# Side-chain replacements in a minibinder against an Apibacter DUF1018 protein

The target is a DUF1018 domain-containing protein from Apibacter.

Target sequence: MKIQYSQKQQIFRLLPEEIKKDKDLRSDFISDFTDGRITSTKELTNDEANNLIVSLKGDYSYFGYFDKDNKQHAQIRRICYDLGWTTYSKKAGKSVADVNKLGIFIVSKKSPVRKPLKQMTSKETSKLIIALEGVLNSTYKK

The starting design, a helical minibinder of 65 residues: MPLSTLILNFIHYLKKGSKKVDEAYENAKKALDKALKENPGSPAIQRIEKLFKKYEKEYLEEKSQ

Computed backbone of the complex, before any changes:
């Protein structure tokens, strides 16, 4: 699936001015972003464009939002606390799980499932839990 | 995460004045330092470094205030 016109417009609005103005720098960024596959925004897939837009906004929280009644999500929240993936919430008056950091993990190569947590099946969520426990074990067994 | 993503995140958080900018800076700096070591003389990495250094200067000035 090729990039849509609306995604191209959004990328243009969000790109730092230096990258917009300098074709060589822009090519370098797109090449790095796509692991050398392409150099032009026109050649991005739909999924690559969405990921770039998320990166430009710096807000991966959508991937990490919890369902409050989901016991597997409660387990993931506890793993986030154990990893130190927390942020202060003025609304809660305390530190809470950092859903943006969790979202960054979910979209990374380390995650076995790269979709919003609220859209995962129970089996997919179990795979994510195993991966997160692996990160936790690696952190503390060293 | 690719070097490009880490630099974009750093620039984003710097512009927002987010407390997350410190972690984003360290991650971007680490990735850039690695890329420079692995690709000595690369014009592509040098162009990326020039952009990063502009925003790094702004970041360091704000931290000194």
């Amino acid at each position: 699936m090729k990039i849509q016109y609306s995604q191209k417009q959004q990328i243009f609005r969000l790109l730092p001015e230096e990258i917009k103005k300098d074709k060589d720098l822009r090519s370098d960024f797109i090449s790095d972003f796509t692991d050398g596959r392409i150099t032009s925004t026109k050649e991005l897939t739909n999924d690559e464009a969405n990921n770039l837009i998320v990166s430009l906004k710096g807000d991966y929280s959508y991937f990490g939002y919890f369902d409050k009644d989901n016991k597997q999500h409660a387990q993931i929240r506890r793993i986030c606390y154990d990893l130190g993936w927390t942020t202060y919430s003025k609304k809660a008056g305390k530190s809470v799980a950092d859903v943006n950091k969790l979202g960054i993990f979910i979209v990374s190569k380390k995650s076995p499932v790269r979709k919003p947590l609220k859209q995962m099946t129970s089996k997919e969520t179990s795979k994510l839990i195993i991966a997160l426990e692996g990160v936790l074990n690696s952190t503390y067994k060293k | 995460m690719p070097l490009s993503t880490l630099i974009l995140n750093f620039i984003h958080y710097l512009k927002k004045g987010s407390k997350k900018v410190d972690e984003a800076y360290e991650n971007a700096k680490k990735a850039l330092d690695k890329a420079l070591k692995e690709n000595p003389g690369s014009p592509a990495i040098q162009r990326i470094e020039k952009l990063f250094k502009k925003y790094e200067k702004e970041y360091l000035e704000e931290k000194s205030q």

The target's site is mostly helical. It combines nonpolar residues such as Pro16, Phe29, Phe33 and Leu56 with the acidic Glu18, Asp28 and Asp32 and a loop at Gly58. The starting binder meets it mainly with helices 1 and 3.

All structures and binding outcomes here come from computational prediction of the interface, and none from measurement. Each step makes one or more replacements in the best design so far, called the template, and is judged against it.

## Ile48 to Lys

Binder Ile48, in helix 3, lies against target Asp28 and Phe29. What does a lysine do here?

It is expected to reduce affinity. The variant cannot be placed reliably, so its contacts are unknown. Lysine could in principle pair with Asp28, but nonpolar cover for Phe29 probably matters more.

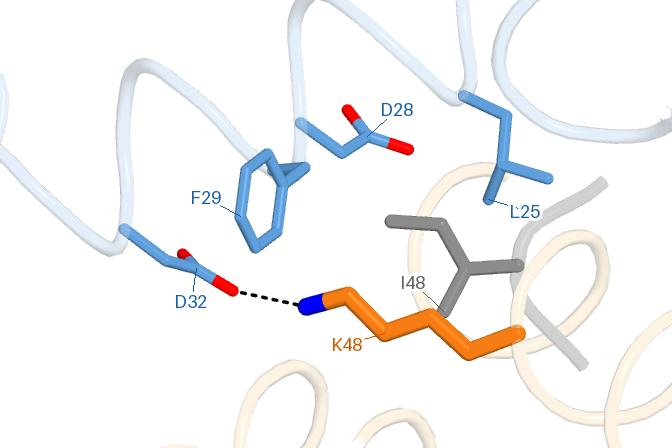
Ile48 to Lys, with the old side chain gray, the new one orange, and target Leu25, Asp28, Phe29 and Asp32 blue. Only one of the repeated predictions is pictured each time, with dashes for its possible hydrogen bonds; the discussion ignores those that don't recur across predictions.

## Ile48 to Val and Tyr55 to Asn

Along binder helix 3, Ile48 touches target Asp28 and Phe29, while Tyr55 rests against target Glu18 and hydrogen-bonds to it. What if both become smaller?

Computed binding goes down sharply, and no dependable arrangement emerges. Valine may cover Phe29 less fully and asparagine may fall short of Glu18, but the two effects cannot be separated.

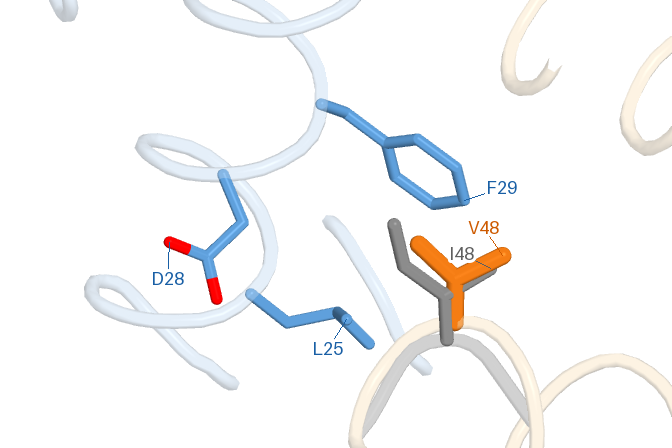
Ile48 to Val beside target Leu25, Asp28 and Phe29.

## Ser4 to Ile

Binder Ser4, early in helix 1, touches target Phe29 and Asp32 and hydrogen-bonds to Asp32 and the backbone of Phe33. How does isoleucine compare?

The replacement is predicted to impair binding severely, leaving the binder's position uncertain. Isoleucine has no hydroxyl, so it likely puts nonpolar bulk where the target offers hydrogen bonds at close range.

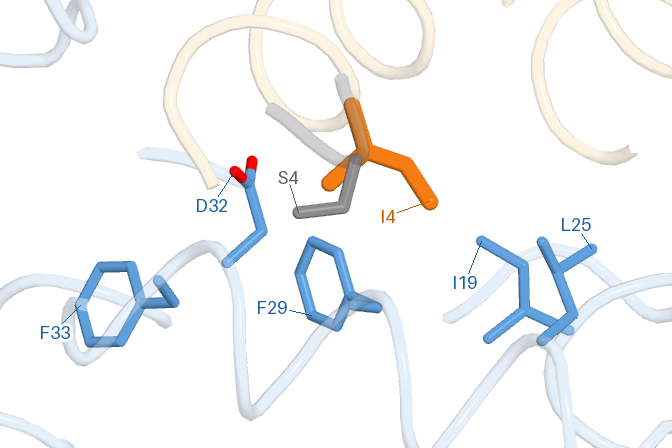
Ser4 to Ile with target Phe29, Asp32 and Phe33.

## Asn9 to Pro

Binder Asn9, in helix 1, only grazes target Ser55, Gly58 and Tyr60. What follows from making it proline?

Computed binding goes up greatly, and this design becomes the template. Pro9 sits against Gly58 and Tyr60. Binder Thr5 gains contact with target Phe33, and binder Tyr13 with Gly58, while binder Met1 leaves target Ile104 and Ser4 loses its packing against target Asp32. Proline usually disturbs a helix, but here its compact ring, or a bend it induces, may suit the surface around the target's loop.

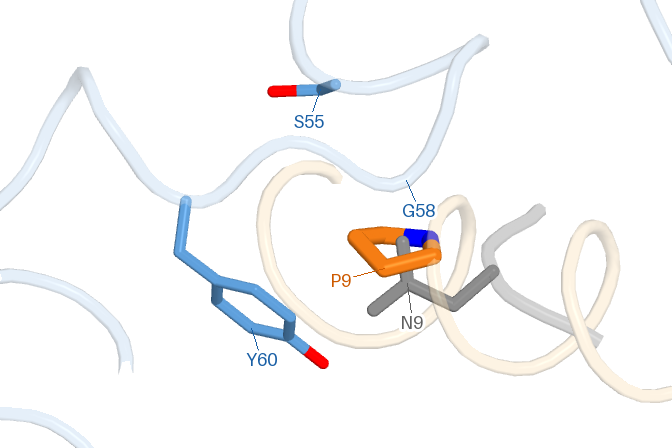
Asn9 to Pro facing target Ser55, Gly58 and Tyr60.

## Pro9 to Ala

Binder Pro9 now meets target Gly58 and Tyr60. How does alanine, a common helix residue, fare in its place?

Alanine is expected to reduce affinity substantially, so Pro9 stays. Ala9 makes no lasting target contact, and binder Thr5 loses target Phe33, although Ser4 again lies against target Asp32. This suggests that proline both supplies contact and helps seat its neighbors.

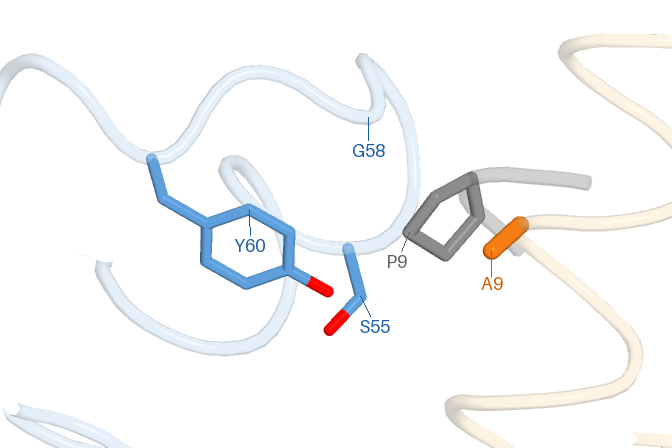
Pro9 to Ala near target Ser55, Gly58 and Tyr60.

## Met1 to Glu

In the template, the binder's terminal Met1 touches target Phe63. What is the effect of glutamate?

Computed binding falls steeply, with no trustworthy placement of the binder. A charged carboxylate is probably a poor substitute for methionine beside an aromatic ring.

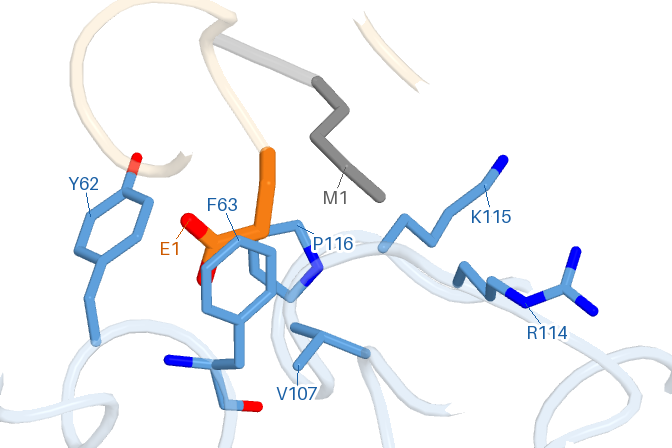
Met1 to Glu, laid onto the template's pose, with target Tyr62, Phe63, Val107 and Arg114.

## Ala44 to Leu

Binder Ala44, in helix 3, rests against target Asp28. What happens when it grows to leucine?

The larger residue is predicted to impair binding strongly, and the complex is too uncertain to assign contacts. There may be room for little more than a methyl group beside Asp28.

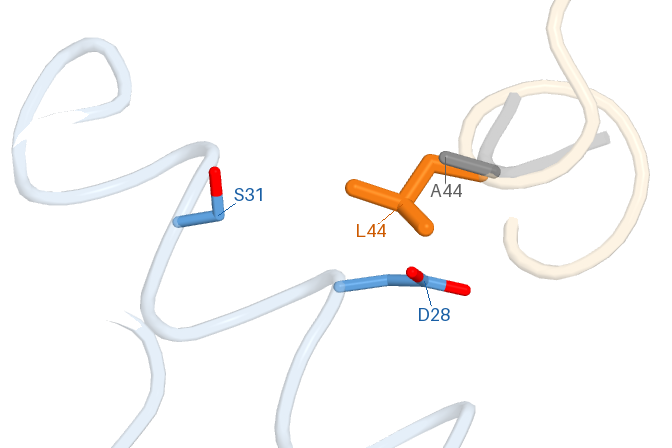
Ala44 to Leu, laid onto the template's pose, with target Asp28 and Ser31.

## Leu8 to Val

Binder Leu8, in helix 1, nestles among target Pro16, Phe29 and Leu56. How does valine serve there?

It is expected to reduce affinity markedly. Val8 touches the same residues, but the binder shifts. Its Ile7 loses target Phe29, its Pro9 loses target Tyr60, and its Thr5 gains target Ser55. Binder His12 trades a hydrogen bond to the target backbone at Lys57 for one at Leu14. Keeping a shorter side chain in contact may pull the rest of the helix out of place.

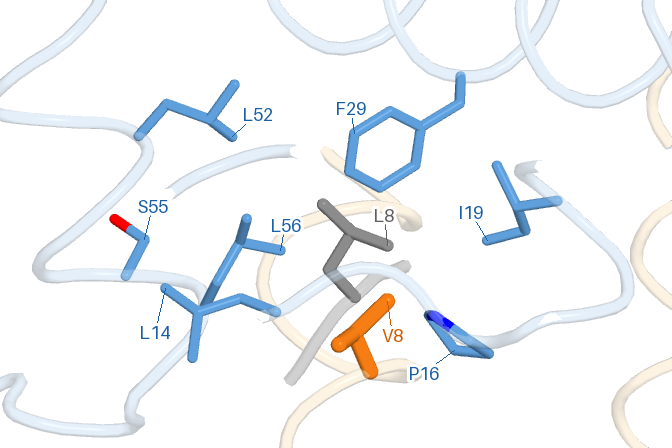
Leu8 to Val among target Pro16, Ile19, Phe29 and Leu56.

## Thr5 to Ile

Binder Thr5, in helix 1, meets the target's aromatic Phe33, Tyr62 and Phe63. What does isoleucine bring?

A large drop in computed binding follows, and the variant has no reliable position. Nonpolar chemistry generally suits aromatic rings, so the added size is the likelier problem.

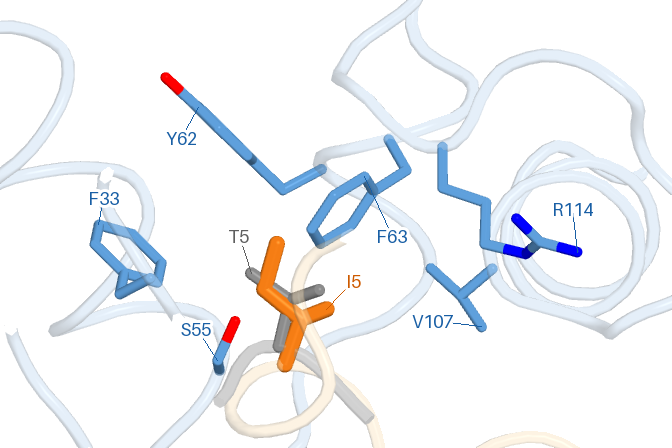
Thr5 to Ile beside target Phe33, Tyr62 and Phe63.

## Pro2 to Asn

Binder Pro2, in the loop before helix 1, touches target Asp32. Which way does asparagine move the prediction?

Computed binding goes down by a wide margin. Yet Asn2 hydrogen-bonds to target Asp35, Arg114 and the Asp32 backbone, while binder His12 shifts its packing from target Gly58 to Leu56. These contacts do not explain the loss, though proline's rigidity may matter.

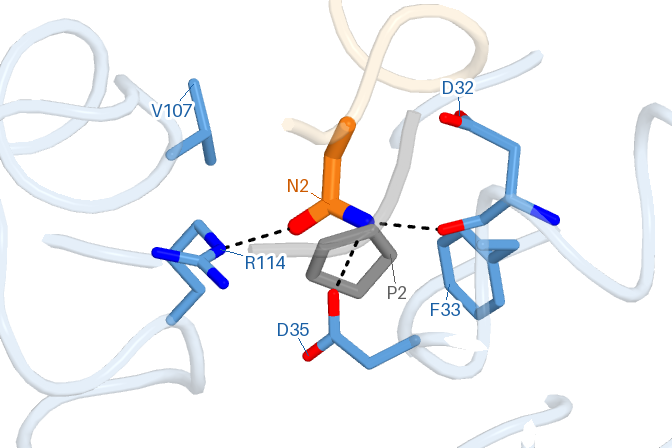
Pro2 to Asn with target Asp32, Asp35 and Arg114.

## Pro9 to Tyr and Glu26 to Asp

Binder Pro9 contacts target Gly58 and Tyr60, whereas Glu26, in binder helix 2, has no regular partner on the target. What do these replacements do together?

They are predicted to impair binding. Tyr9 touches target Ser55, Gly58 and Tyr60 and hydrogen-bonds to the Asp59 backbone, while Asp26 remains unengaged. Binder Ser4 gains contacts, but Thr5 loses target Phe33, as it does with Ala9. Proline's effect on helix shape may outweigh extra contact, although Asp26 could share the blame.

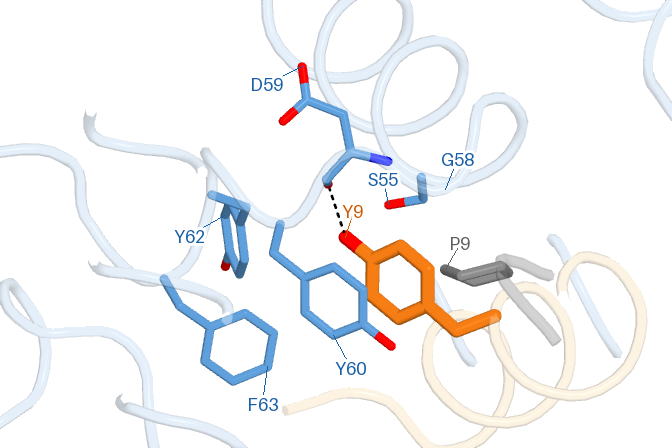
Pro9 to Tyr facing target Ser55, Gly58, Asp59 and Tyr60.

## Tyr13 to Phe and Lys30 to Arg

Binder Tyr13, in helix 1, touches target Gly58 and hydrogen-bonds to its backbone. Binder Lys30, in helix 2, lies near the similarly charged target Arg114. How does the design fare with phenylalanine and arginine?

The pair is expected to enhance affinity, and both enter the template. Phe13 still meets Gly58, without the hydrogen bond. Arg30 remains near Arg114 but now hydrogen-bonds to the backbone of target Val107 and lies along Lys109. Arginine's reach plausibly helps, though neither replacement is tested alone.

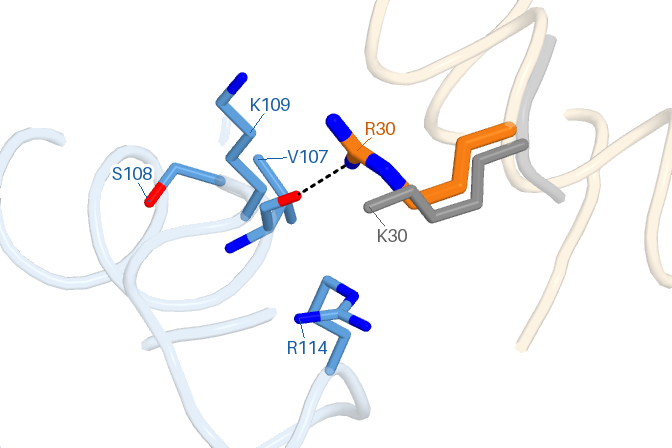
Lys30 to Arg near target Val107, Ser108, Lys109 and Arg114.

## Thr5 to Ala

Binder Thr5 still sits against target Phe33, Tyr62 and Phe63. What if it becomes alanine?

This step is predicted to improve binding, and Ala5 is carried forward. It keeps the same aromatic partners. Binder Pro2 gains target Phe63, and binder Ser4 now touches Phe33 and hydrogen-bonds to its backbone. A small residue probably lets the helix settle closer, which also fits the result with isoleucine.

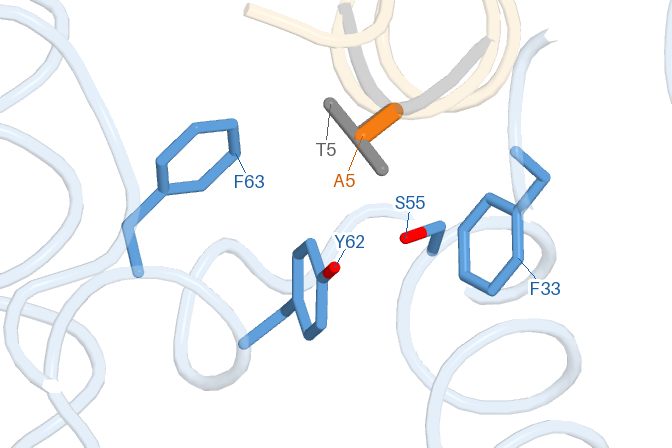
Thr5 to Ala with target Phe33, Ser55, Tyr62 and Phe63.

## Phe13 to Thr

Binder Phe13 leans on target Gly58. What changes with threonine?

Computed binding stays about level, and the template keeps Phe13. Thr13 has no persistent target contact, while binder Ser4 regains packing against target Asp32. The ring's contact with Gly58 apparently contributes little.

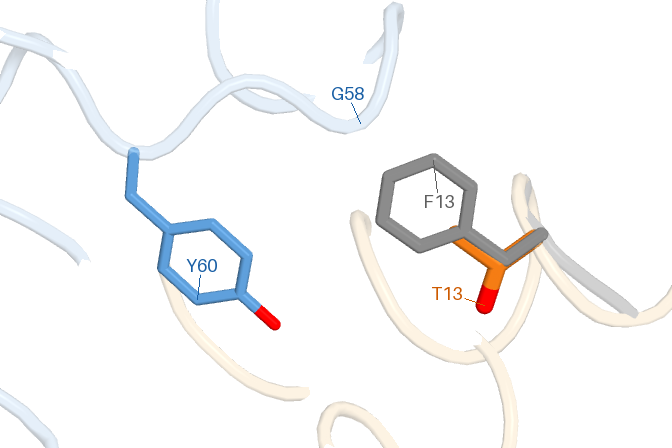
Phe13 to Thr beside target Gly58 and Tyr60.

## Asn27 to Leu

Binder Asn27, in helix 2, touches target Val107. How does leucine compare?

Affinity is expected to be essentially unchanged, so Asn27 stays. Leu27 reaches target Tyr60 as well as Val107, and binder Met1 and Pro2 pick up target Val107 and Tyr62, respectively. The contacts do not reveal why these additions bring no gain.

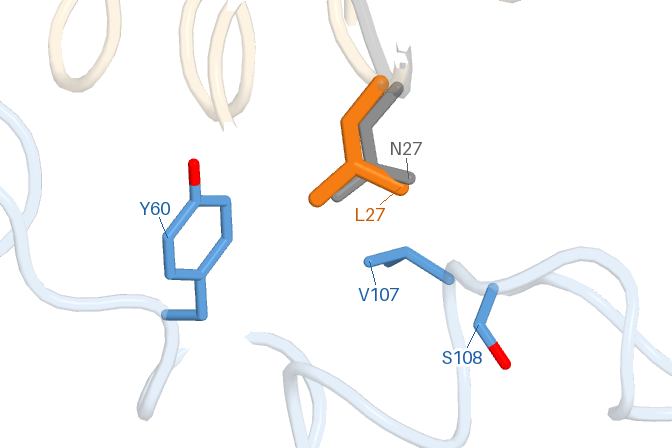
Asn27 to Leu near target Tyr60, Val107 and Ser108.

## Phe13 to Tyr and Ile48 to Asn

Binder Phe13 meets target Gly58, and binder Ile48 meets target Asp28 and Phe29. What results from making both more polar?

Together the replacements are predicted to impair binding heavily, and the binder cannot be positioned with confidence. Since earlier templates accommodate Tyr13, suspicion falls on the loss of nonpolar contact at position 48, though this step does not isolate it.

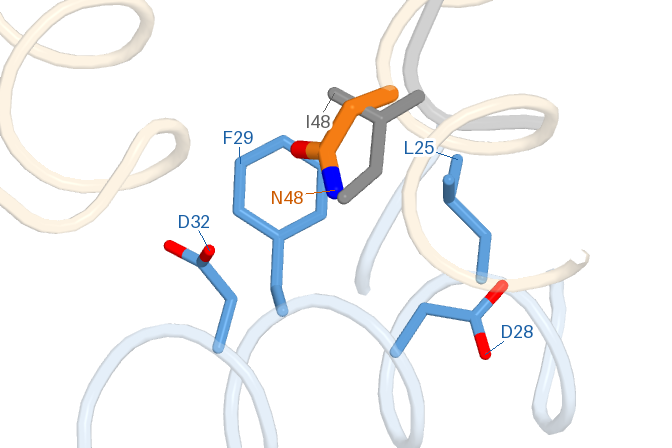
Ile48 to Asn, laid onto the template's pose, with target Leu25, Asp28, Phe29 and Asp32.

## The resulting design

The best design carries Thr5 to Ala, Asn9 to Pro, Tyr13 to Phe and Lys30 to Arg. Its computed binding is far above that of the starting design, and its interface is predicted with confidence.

Final sequence: MPLSALILPFIHFLKKGSKKVDEAYENAKRALDKALKENPGSPAIQRIEKLFKKYEKEYLEEKSQ

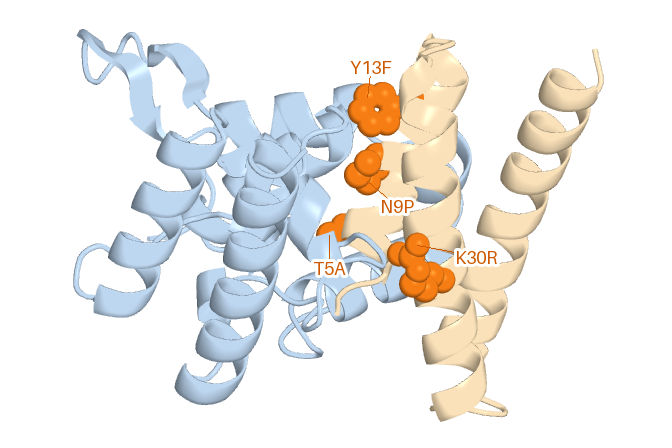
The whole final complex, with the target pale blue, the binder pale orange, and side chains that differ from the start as orange spheres.

## What this target wants from a binder

The predictions favor a closely fitted helix 1. Binder Ser4 offers a small hydroxyl side chain to target Asp32 and the Phe33 backbone, and Ala5 fits against target Phe33, Tyr62 and Phe63. Binder Leu8 has the length to reach target Pro16, Phe29 and Leu56. At position 9, beside target Gly58 and Tyr60, proline is preferred to asparagine or alanine. Ahead of the helix, Met1 and Pro2 fare better than the polar alternatives tried.

On helix 3, they favor a small residue at 44 and a nonpolar isoleucine at 48, over target Asp28 and Phe29. Binder Arg47 and Lys54 form modelled salt bridges with target Asp28 and Glu18, and Leu51 and Tyr55 add contact, but none is tested alone. On helix 2, Arg30 is favored in combination with Phe13, while positions 13 and 27 each show some tolerance.

The predictions disfavor added bulk at binder positions 4, 5 and 44, a shorter side chain at 8, and charge or probably polarity at 48. Extra contacts alone do not ensure higher computed affinity.